# Design review: an antibody Fv against a Microbacterium oxidoreductase

The target is an NAD(P)/FAD-dependent oxidoreductase from Microbacterium, possibly one domain of it: MSVTSVLVAGAGPRGFAASTAFARRGLEVALVERGRERPGDGELEPGGDVRLELTLVGAVDVDSHVEAELSNGRVENYDAIVIADGRAAEQVAAGASSHRVFVLGDADDIEALADRVIRGGAQSPR

The starting antibody Fv, with heavy and light chains each numbered sequentially from their first residue: VH: EVQLVESGGGLVQPGGSLRLSCAASGFTVSDYFMHWVRQAPGKGLEWVGWILTAADRTDYADSVKGRFTISADTSKNTAYLQMNSLRAEDTAVYYCARAPFNIDYWGQGTLVTVSS VL: DIQMTQSPSSLSASVGDRVTITCRASQDIGYYLAWYQQKPGKAPKLLIYSASRLQSGVPSRFSGSGSGTDFTLTISSLQPEDFATYYCQQARDGPRTFGQGTKVEIK

Computed backbone of the complex, before any changes:
């Protein structure tokens, strides 16, 4: 499978850094943040999108992509989702394990995570 | 083990007010969209509105906007529908329901009759 | 708000028949469409989500298809317990609007 779009939930320093790593790899990136303050002192590239006062409420893997329900009640499609706001995958992804939903923990290598996300479905051929 | 129990329905005169309660168990109300859906006797389902307490957001159908208010008390794990300026066309069974995406759990409903 | 229109409003069918119900959205909703079943005196029950995905515990004779604005619910071999009213609901936007319903009656 091919990952070309990613939603990053949480714009703390690590979430912003992950968003930047995805953008450098040519992905379409949406970064959603609960707060009202823009992250960092830089901006994502054109095609990157920082959206304030917006959170990821739930995610459902529907085979070809992930459906992301946002706190404004809208549902948007992404190839992958990265949770960077301190929540576990189980708090967001309803009912099913998914190879399209990832958690960025404090100890994770951001560049390695970005590479894993782009490889998406290749890790579990069985 | 998810359960939703509506209460507070009854007979009320036009122009009156009524508050419905939706007591939830098996999950934390503030983490989910909590919906109210109504059904007039012999009619179809009509979405009334939702609340997402964790995001401090609500939304309402045009037919009830300005008259109905959805709220929640997280300490009681309960959502509420405050209905003001009631009209005969508000007569319905009112369901509360849980989602993040699609409504997957419904209460049994509580009947509100608006009649002189 | 997105308007949802179902066809037909009612139908009569025999046990064993294939039943098809359609739903049209007033604007493109992708495949964010759910189907519900409601029996008299009961709360609705989710059958299908994301246009074609079967909810756990729902018999395989139910299926859904479609995307964009046109959707179909099919019951491949109608059973006596399928006598009910069926609703579609868009799940694209915050106002989760329903179709007007389709009553399935057994001849």
């Amino acid at each position: 499978m091919s990952v070309t779009s990613v939603l990053v939930a949480g714009a703390g320093p690590r979430g912003f850094a992950a968003s930047t790593a995805f953008a450098r790899r040519g992905l379409e990136v949406a970064l959603v943040e609960r707060g009202r303050e823009r992250p960092g002192d830089g901006e994502l590239e054109p095609g990157g999108d920082v959206r304030l006062e917006l959170t990821l409420v739930g995610a459902v893997d529907v085979d070809s992509h992930v459906e992301a329900e946002l706190s404004n009640g809208r549902v948007e499609n992404y190839d992958a989702i990265v949770i960077a706001d301190g929540r576990a995958a189980e708090q967001v992804a309803a009912g099913a394990s998914s190879h399209r939903v990832f958690v960025l923990g404090d100890a994770d290598d951001i560049e390695a995570l970005a590479d894993r996300v782009i490889r998406g479905g290749a890790q579990s051929p069985r | 083990e998810v359960q939703l129990v509506e209460s507070g329905g009854g007979l009320v005169q036009p122009g009156g007010s009524l508050r419905l309660s939706c007591a939830a168990s098996g999950f934390t109300v503030s983490d989910y969209f909590m919906h109210w859906v109504r059904q007039a006797p012999g009619k179809g389902l009509e979405w009334v509105g939702w609340i997402l307490t964790a995001a401090d957001r609500t939304d309402y159908a045009d037919s009830v906007k300005g008259r109905f208010t959805i709220s929640a008390d997280t300490s009681k794990n309960t959502a509420y529908l405050q209905m003001n300026s009631l009209r005969a066309e508000d007569t319905a069974v009112y369901y509360c329901a849980r989602a993040p995406f699609n409504i997957d759990y419904w209460g049994q409903g509580t009947l509100v009759t608006v009649s002189s | 708000d997105i308007q949802m229109t179902q066809s037909p409003s009612s139908l009569s069918a025999s046990v064993g028949d294939r039943v098809t119900i359609t739903c049209r959205a007033s604007q493109d909703i992708g495949y964010y469409l759910a189907w519900y079943q409601q029996k008299p005196g009961k709360a609705p029950k989710l059958l299908i989500y994301s246009a074609s995905r079967l909810q756990s515990g729902v018999p395989s004779r139910f299926s859904g298809s479609g995307s964009g604005t046109d959707f179909t619910l099919t019951i491949s071999s109608l059973q006596p317990e399928d006598f009910a009213t069926y609703y579609c609901q868009q799940a694209r936007d915050g106002p989760r609007t329903f179709g007007q319903g389709t009553k399935v009656e057994i001849k």

A structure prediction model produced every structure and binding outcome below; none was measured in a laboratory.

## Round 1: heavy D31->K, L52->I, P100->I; light Y31->F

Heavy D31, in CDR-H1, only grazes the target's V57, while L52, in CDR-H2, lies against V57 and S71. Heavy P100, in CDR-H3, just reaches E69, and light Y31, in CDR-L1, has no lasting contact.

In terms of binding, this four-mutation variant is a predicted step backward from the incumbent, which stands. The model cannot place the variant reliably, so there are no new contacts to compare, and the old ones don't explain the result.

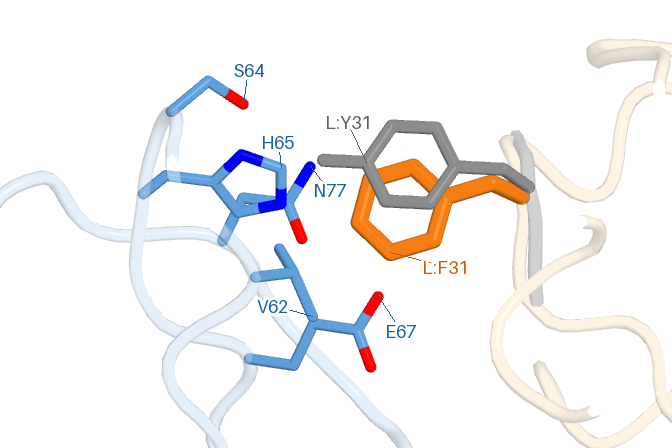
Light Y31->F laid onto the earlier design's pose, with the old side chain gray, the new one orange and target residues including V62, E67 and N77 blue. Only one of the repeated predictions is pictured each time, with dashes for its possible hydrogen bonds; only those that persist from model to model count as bonds in the text.

## Round 2: light G94->A

Light G94, in CDR-L3, pairs backbone to backbone with the target's G73 through a hydrogen bond. This round changes nothing else.

By the model's reckoning, the G94->A variant is a weaker binder than the incumbent, which is kept. Its pose is too uncertain to read contacts from. Even a methyl group may be too much bulk where two backbones run this close.

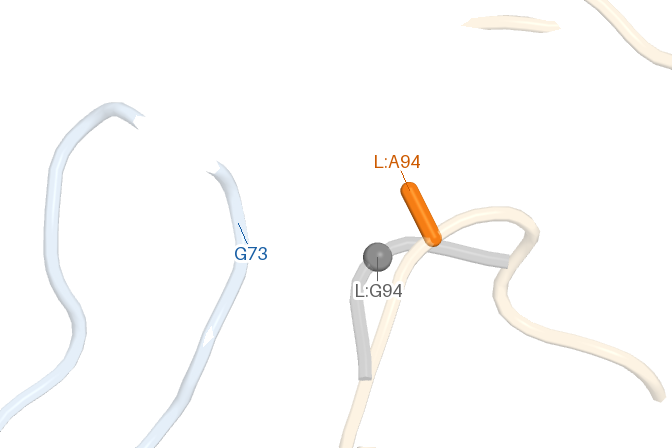
Light G94->A beside target G73.

## Round 3: heavy L52->G, F101->E; light Y32->R, G94->I

Heavy L52 covers target V57 and S71. Heavy F101, in CDR-H3, rests on a broad patch from G58 to V60, E67 to E69 and V75, and its backbone hydrogen-bonds to E69. Light Y32, in CDR-L1, leans on E67 and V75 and hydrogen-bonds to N77; light G94 pairs with G73.

It seems from the modelling that this variant binds the target less strongly than the incumbent, which stays. No trustworthy pose emerges. F101->E probably hurts by setting a negative charge near the target's acidic E67 and E69, though the round doesn't isolate it.

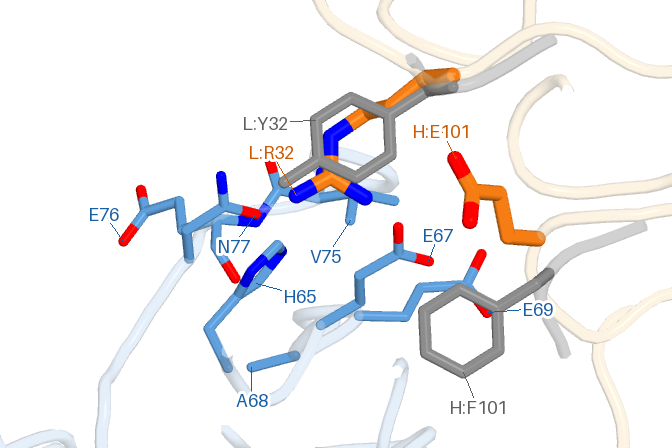
Heavy F101->E and light Y32->R laid onto the earlier design's pose, near target E67, E69, V75 and N77.

## Round 4: heavy F33->R; light Y49->Q, A91->D, R92->W

Heavy F33, in CDR-H1, packs against target V57, E69, S71 and G73. Light Y49, a framework residue, and A91, in CDR-L3, make only marginal contact, with V60 and V75 respectively. Light R92 hydrogen-bonds to the backbone of V75 through both its own backbone and its side chain, despite having the like-charged R74 nearby.

Given these four mutations, the variant is expected to fall short of the incumbent in binding the target, so none is carried forward. The new contacts can't be resolved. One likely cost is trading the F33 ring for a charged chain beside V57.

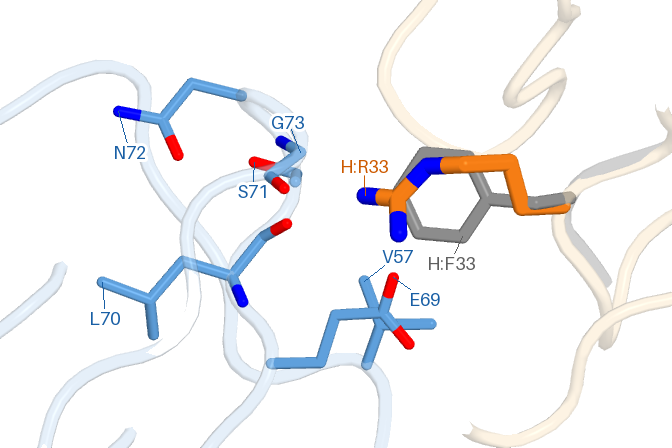
Heavy F33->R laid onto the earlier design's pose, near target V57, E69, S71 and G73.

## Round 5: heavy F101->Q; light R96->N

Heavy F101 is the ring spread over V60, E67, E69, V75 and their neighbors on the target. Light R96, in CDR-L3, forms a salt bridge with E69 and hydrogen-bonds to the backbone of G73.

In terms of binding, the F101->Q and R96->N pair is a predicted step backward from the incumbent, which remains in place. The interface isn't modelled with confidence. Asparagine has no charge to offer E69, a plausible part of the loss.

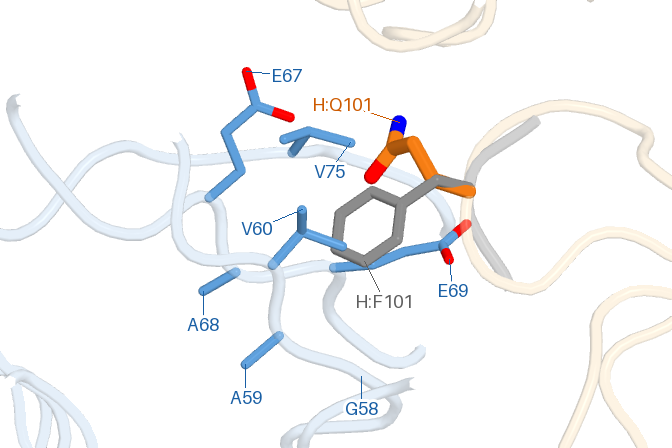
Heavy F101->Q laid onto the earlier design's pose, near target V60, E67, E69 and V75.

## Round 6: light Y32->L, R53->L, R92->I, D93->Q

All four sit on the light chain. Y32 touches the target's E67, V75 and N77. R53, in CDR-L2, lies against V62 and hydrogen-bonds to its backbone. R92 bonds to the backbone of V75, and D93 forms a salt bridge with R74.

By the model's reckoning, this variant is a weaker binder than the incumbent, which is retained. Its contacts remain undefined. Glutamine is neutral, so the D93 salt bridge with R74 is probably one of the things lost.

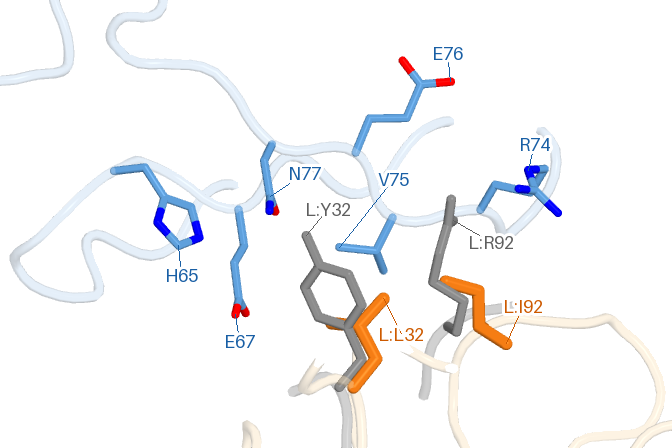
Light Y32->L and R92->I laid onto the earlier design's pose, near target E67, R74, V75 and N77.

## Round 7: light Y32->W, R53->E

Light Y32 again starts against target E67 and V75, with its hydrogen bond to N77. Light R53 starts against V62, bonded to that residue's backbone.

It seems from the predictions that the Y32->W and R53->E variant binds the target less strongly than the incumbent, which holds its place. There is no dependable pose to inspect. The reversed charge at light 53 may contribute, but the two mutations can't be separated.

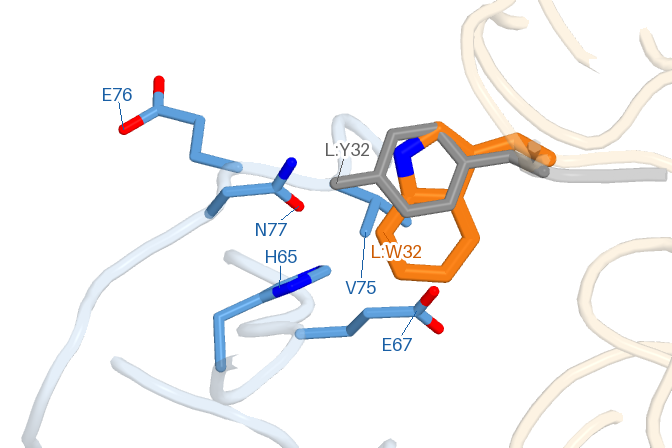
Light Y32->W laid onto the earlier design's pose, near target E67, V75 and N77.

## Round 8: heavy F101->I; light R53->N

Heavy F101 covers its wide patch around target V60, E67, E69 and V75, with a backbone hydrogen bond to E69. Light R53 holds V62 by packing and by a bond to its backbone.

Given F101->I and R53->N, the variant is expected to surpass the incumbent in binding the target, and both mutations are carried forward. I101 still packs against V60, E67, E69 and V75 and keeps its backbone bond to E69, but it leaves G58, A59 and A68. N53 stays against V62 without the hydrogen bond, and light Y49 now packs against V60. That last contact may help; the others don't account for a gain.

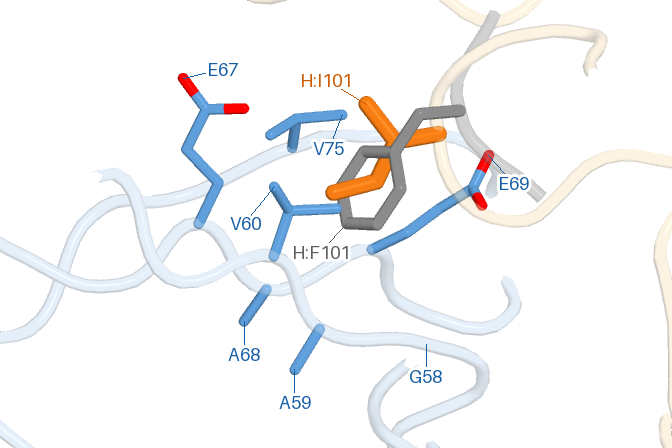
Heavy F101->I over target V60, E67, E69 and V75.

## Round 9: light A91->T

Light A91 has only a faint contact with the target's V75. It is the sole change.

In terms of binding, A91->T is a predicted step backward from the incumbent, which is unchanged. The variant has no reliable pose, and so slight a starting contact doesn't explain the loss.

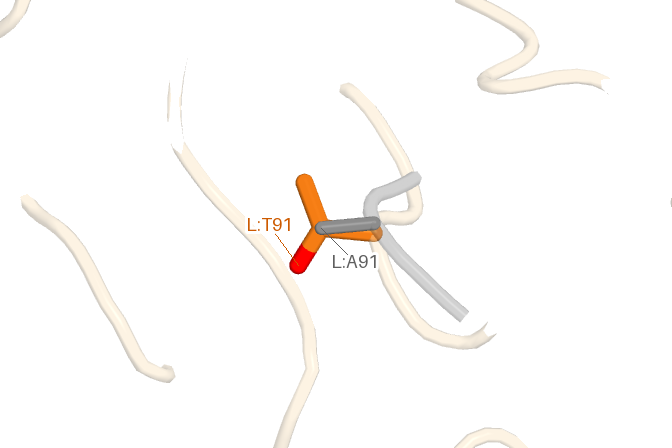
Light A91->T, with no target residue close enough to be drawn.

## Round 10: heavy L52->R, R57->E, A99->I; light S50->G

Heavy L52 packs against target V57 and S71. Heavy R57, also in CDR-H2, hydrogen-bonds to the backbone of E53 and lies on S71 and N72. Heavy A99, in CDR-H3, has slight contact with E69, and light S50, in CDR-L2, hydrogen-bonds to E67.

By the model's reckoning, this variant is a far weaker binder than the incumbent, which stands. The complex can't be placed with confidence. Glycine has no side chain with which to replace the S50 bond to E67, which is likely one loss among several.

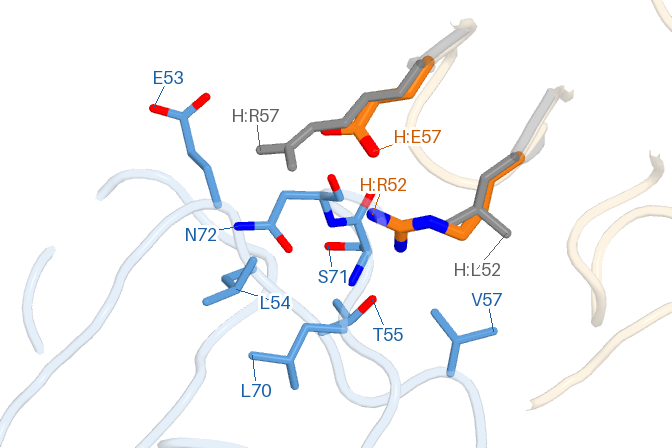
Heavy L52->R and R57->E laid onto the earlier design's pose, near target E53, V57, S71 and N72.

## Round 11: heavy I101->F; light A91->T

Heavy I101 packs against target V60, E67, E69 and V75, with its backbone bonded to E69. The mutation restores the starting residue there. Light A91 still only skims V75.

It seems from the modelling that the I101->F and A91->T variant binds the target much less strongly than the incumbent, so I101 and A91 stay. The new contacts are unresolved, and the old ones don't explain so large a drop.

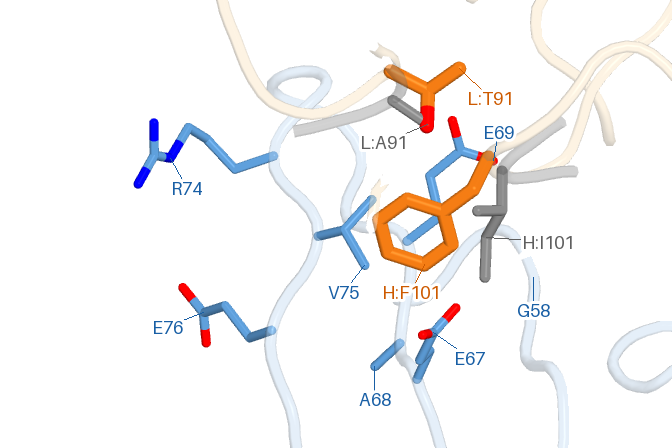
Heavy I101->F and light A91->T laid onto the earlier design's pose, near target E67, E69 and V75.

## Round 12: light R96->S

Light R96 forms its salt bridge with target E69 and hydrogen-bonds to the backbone of G73. Nothing else changes.

Given R96->S, the variant is expected to fall far short of the incumbent in binding the target, and R96 is kept. No solid pose is available. Serine is short and uncharged, so it probably gives up the attraction to E69.

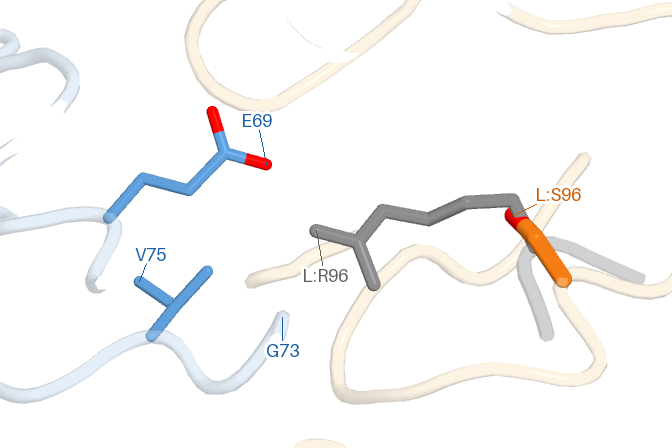
Light R96->S laid onto the earlier design's pose, near target E69, G73 and V75.

## Round 13: heavy A54->F, I101->F; light Y32->A, A91->T

Heavy A54, in CDR-H2, has no steady contact with the target. Heavy I101 covers V60, E67, E69 and V75, with a backbone bond to E69. Light Y32 packs against E67, V75 and N77 and hydrogen-bonds to N77, while light A91 lightly meets V75.

In terms of binding, this combination is a predicted improvement over the incumbent, and all four mutations are carried forward. F54 settles against T55, V57 and R87. F101 regains G58 but loses the backbone bond to E69. A32 keeps only a trace of contact with E67, and T91 sits much as A91 did. Elsewhere, heavy D31 forms a salt bridge with R87 and heavy W50 reaches G73, while light N53 leaves V62. The new ring at heavy 54 may pay for the contacts lost, but the round doesn't isolate it.

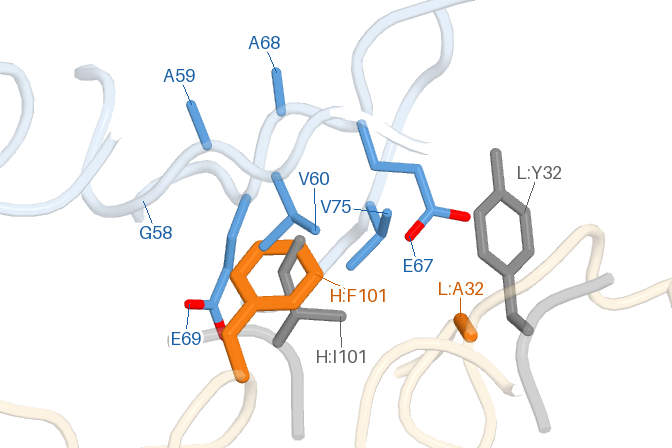
Heavy I101->F and light Y32->A near target V60, E67, E69 and V75.

## Round 14: light R96->K

Light R96 still joins target E69 by a salt bridge and the backbone of G73 by a hydrogen bond. It is the only residue altered.

By the model's reckoning, the R96->K variant is a stronger binder than the incumbent, and K96 is carried forward. K96 keeps the bond to G73's backbone, though the salt bridge is no longer seen. Heavy F101 recovers its backbone bond to E69. Lysine preserves the positive charge, which may explain why the change is tolerated, but not fully why it gains.

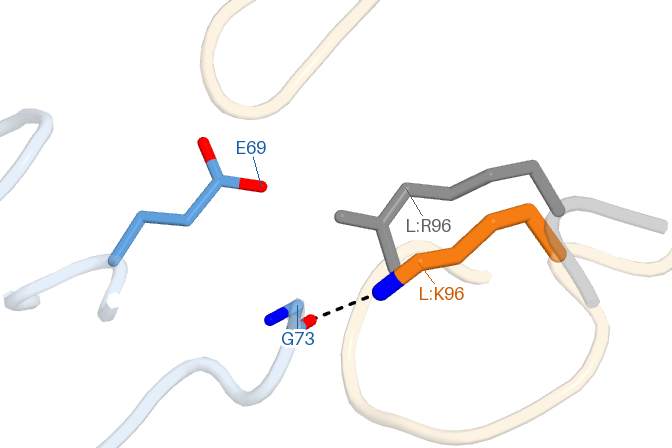
Light R96->K near target E69 and G73.

## Round 15: heavy N102->G; light Y31->K

Heavy N102, in CDR-H3, has no steady contact with the target. Light Y31 now packs against V62.

It seems from the predictions that the N102->G and Y31->K variant binds the target more strongly than the incumbent, and both mutations are carried forward. G102 still touches nothing steadily, and K31 stays against V62. Elsewhere, heavy P100 packs against E69 and light K96 forms a salt bridge with it. That restored charge pairing is a likely contributor, though which mutation brings it about is unclear.

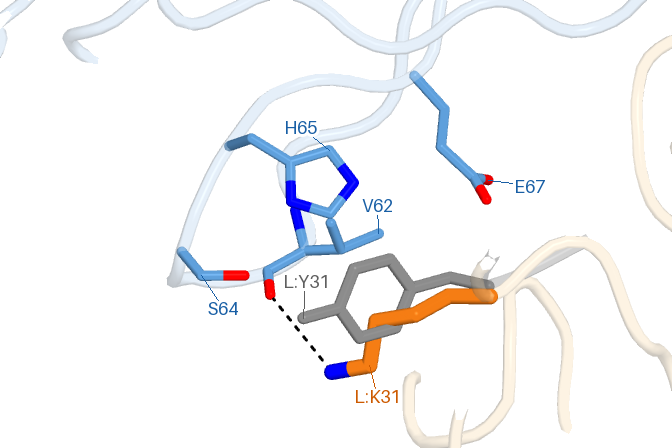
Light Y31->K near target V62, H65 and E67.

## Round 16: heavy D31->A, R57->Y, F101->Y; light S50->R

Heavy D31 now forms a salt bridge with target R87, and it packs against Q91 with a backbone bond to it. Heavy R57 bonds to the backbone of E53 and lies on N72. Heavy F101 covers its full patch from G58 to V75, and light S50 hydrogen-bonds to E67.

Given these four mutations, the variant is expected to fall far short of the incumbent in binding the target, and none is kept. Its pose can't be trusted. Alanine can't maintain the salt bridge with R87, a probable share of the loss.

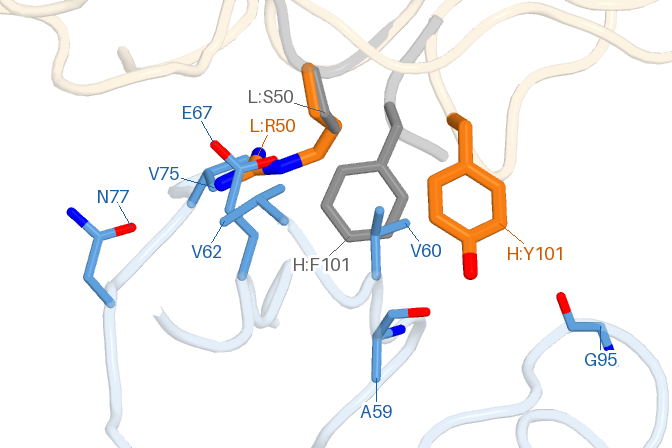
Heavy F101->Y and light S50->R laid onto the earlier design's pose, near target V60, V62, E67 and V75.

## The best design

The incumbent from round 15 is the best design overall, predicted to bind far more strongly than the start. It carries heavy A54->F and N102->G, and light Y31->K, Y32->A, R53->N, A91->T and R96->K. Heavy 101 is phenylalanine again, as at the start.

Its full sequence: VH: EVQLVESGGGLVQPGGSLRLSCAASGFTVSDYFMHWVRQAPGKGLEWVGWILTFADRTDYADSVKGRFTISADTSKNTAYLQMNSLRAEDTAVYYCARAPFGIDYWGQGTLVTVSS VL: DIQMTQSPSSLSASVGDRVTITCRASQDIGKALAWYQQKPGKAPKLLIYSASNLQSGVPSRFSGSGSGTDFTLTISSLQPEDFATYYCQQTRDGPKTFGQGTKVEIK

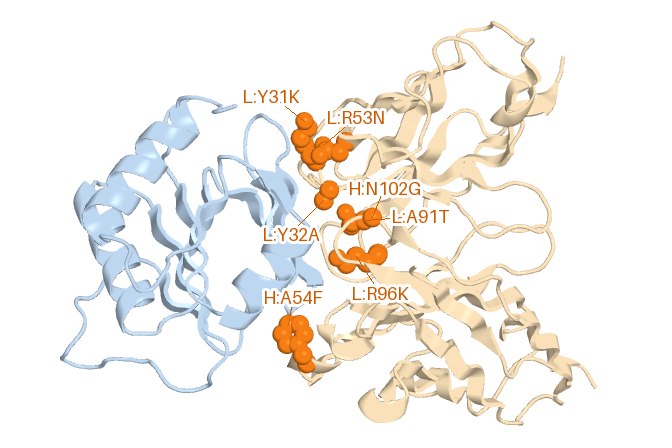
The whole final complex, with the target pale blue, the binder pale orange and the side chains that differ from the start shown as orange spheres.

## What this target wants from a binder

The predictions favor a greasy heavy-chain center. At heavy 101, phenylalanine and isoleucine both appear in improved designs, while glutamate, glutamine and tyrosine appear only in weaker combinations. Heavy F33 and L52 are best left alone: every replacement tried there sits in a weaker group, though none was tested by itself. An aromatic ring at heavy 54 is promising for reaching T55, V57 and R87.

Around that center, charge matters. Light 96 has the clearest evidence: tested singly, serine is much worse and lysine better, so a long, positive side chain suits E69 and the backbone of G73. Less certainly, the predictions favor an acid at heavy 31 for R87, an acid at light 93 for R74, arginine at heavy 57 for the backbone of E53, and serine at light 50 for E67.

Light G94 should stay glycine, since even alanine alone costs binding. Light 32 and 53 seem to accept small alanine and polar asparagine, respectively, but only within successful combinations. Light 91 depends on context: threonine is worse alone, yet is present in the best design. Above all, avoid placing negative charge against E67 and E69, and avoid changing several contact residues at once, which hides the cause of any loss.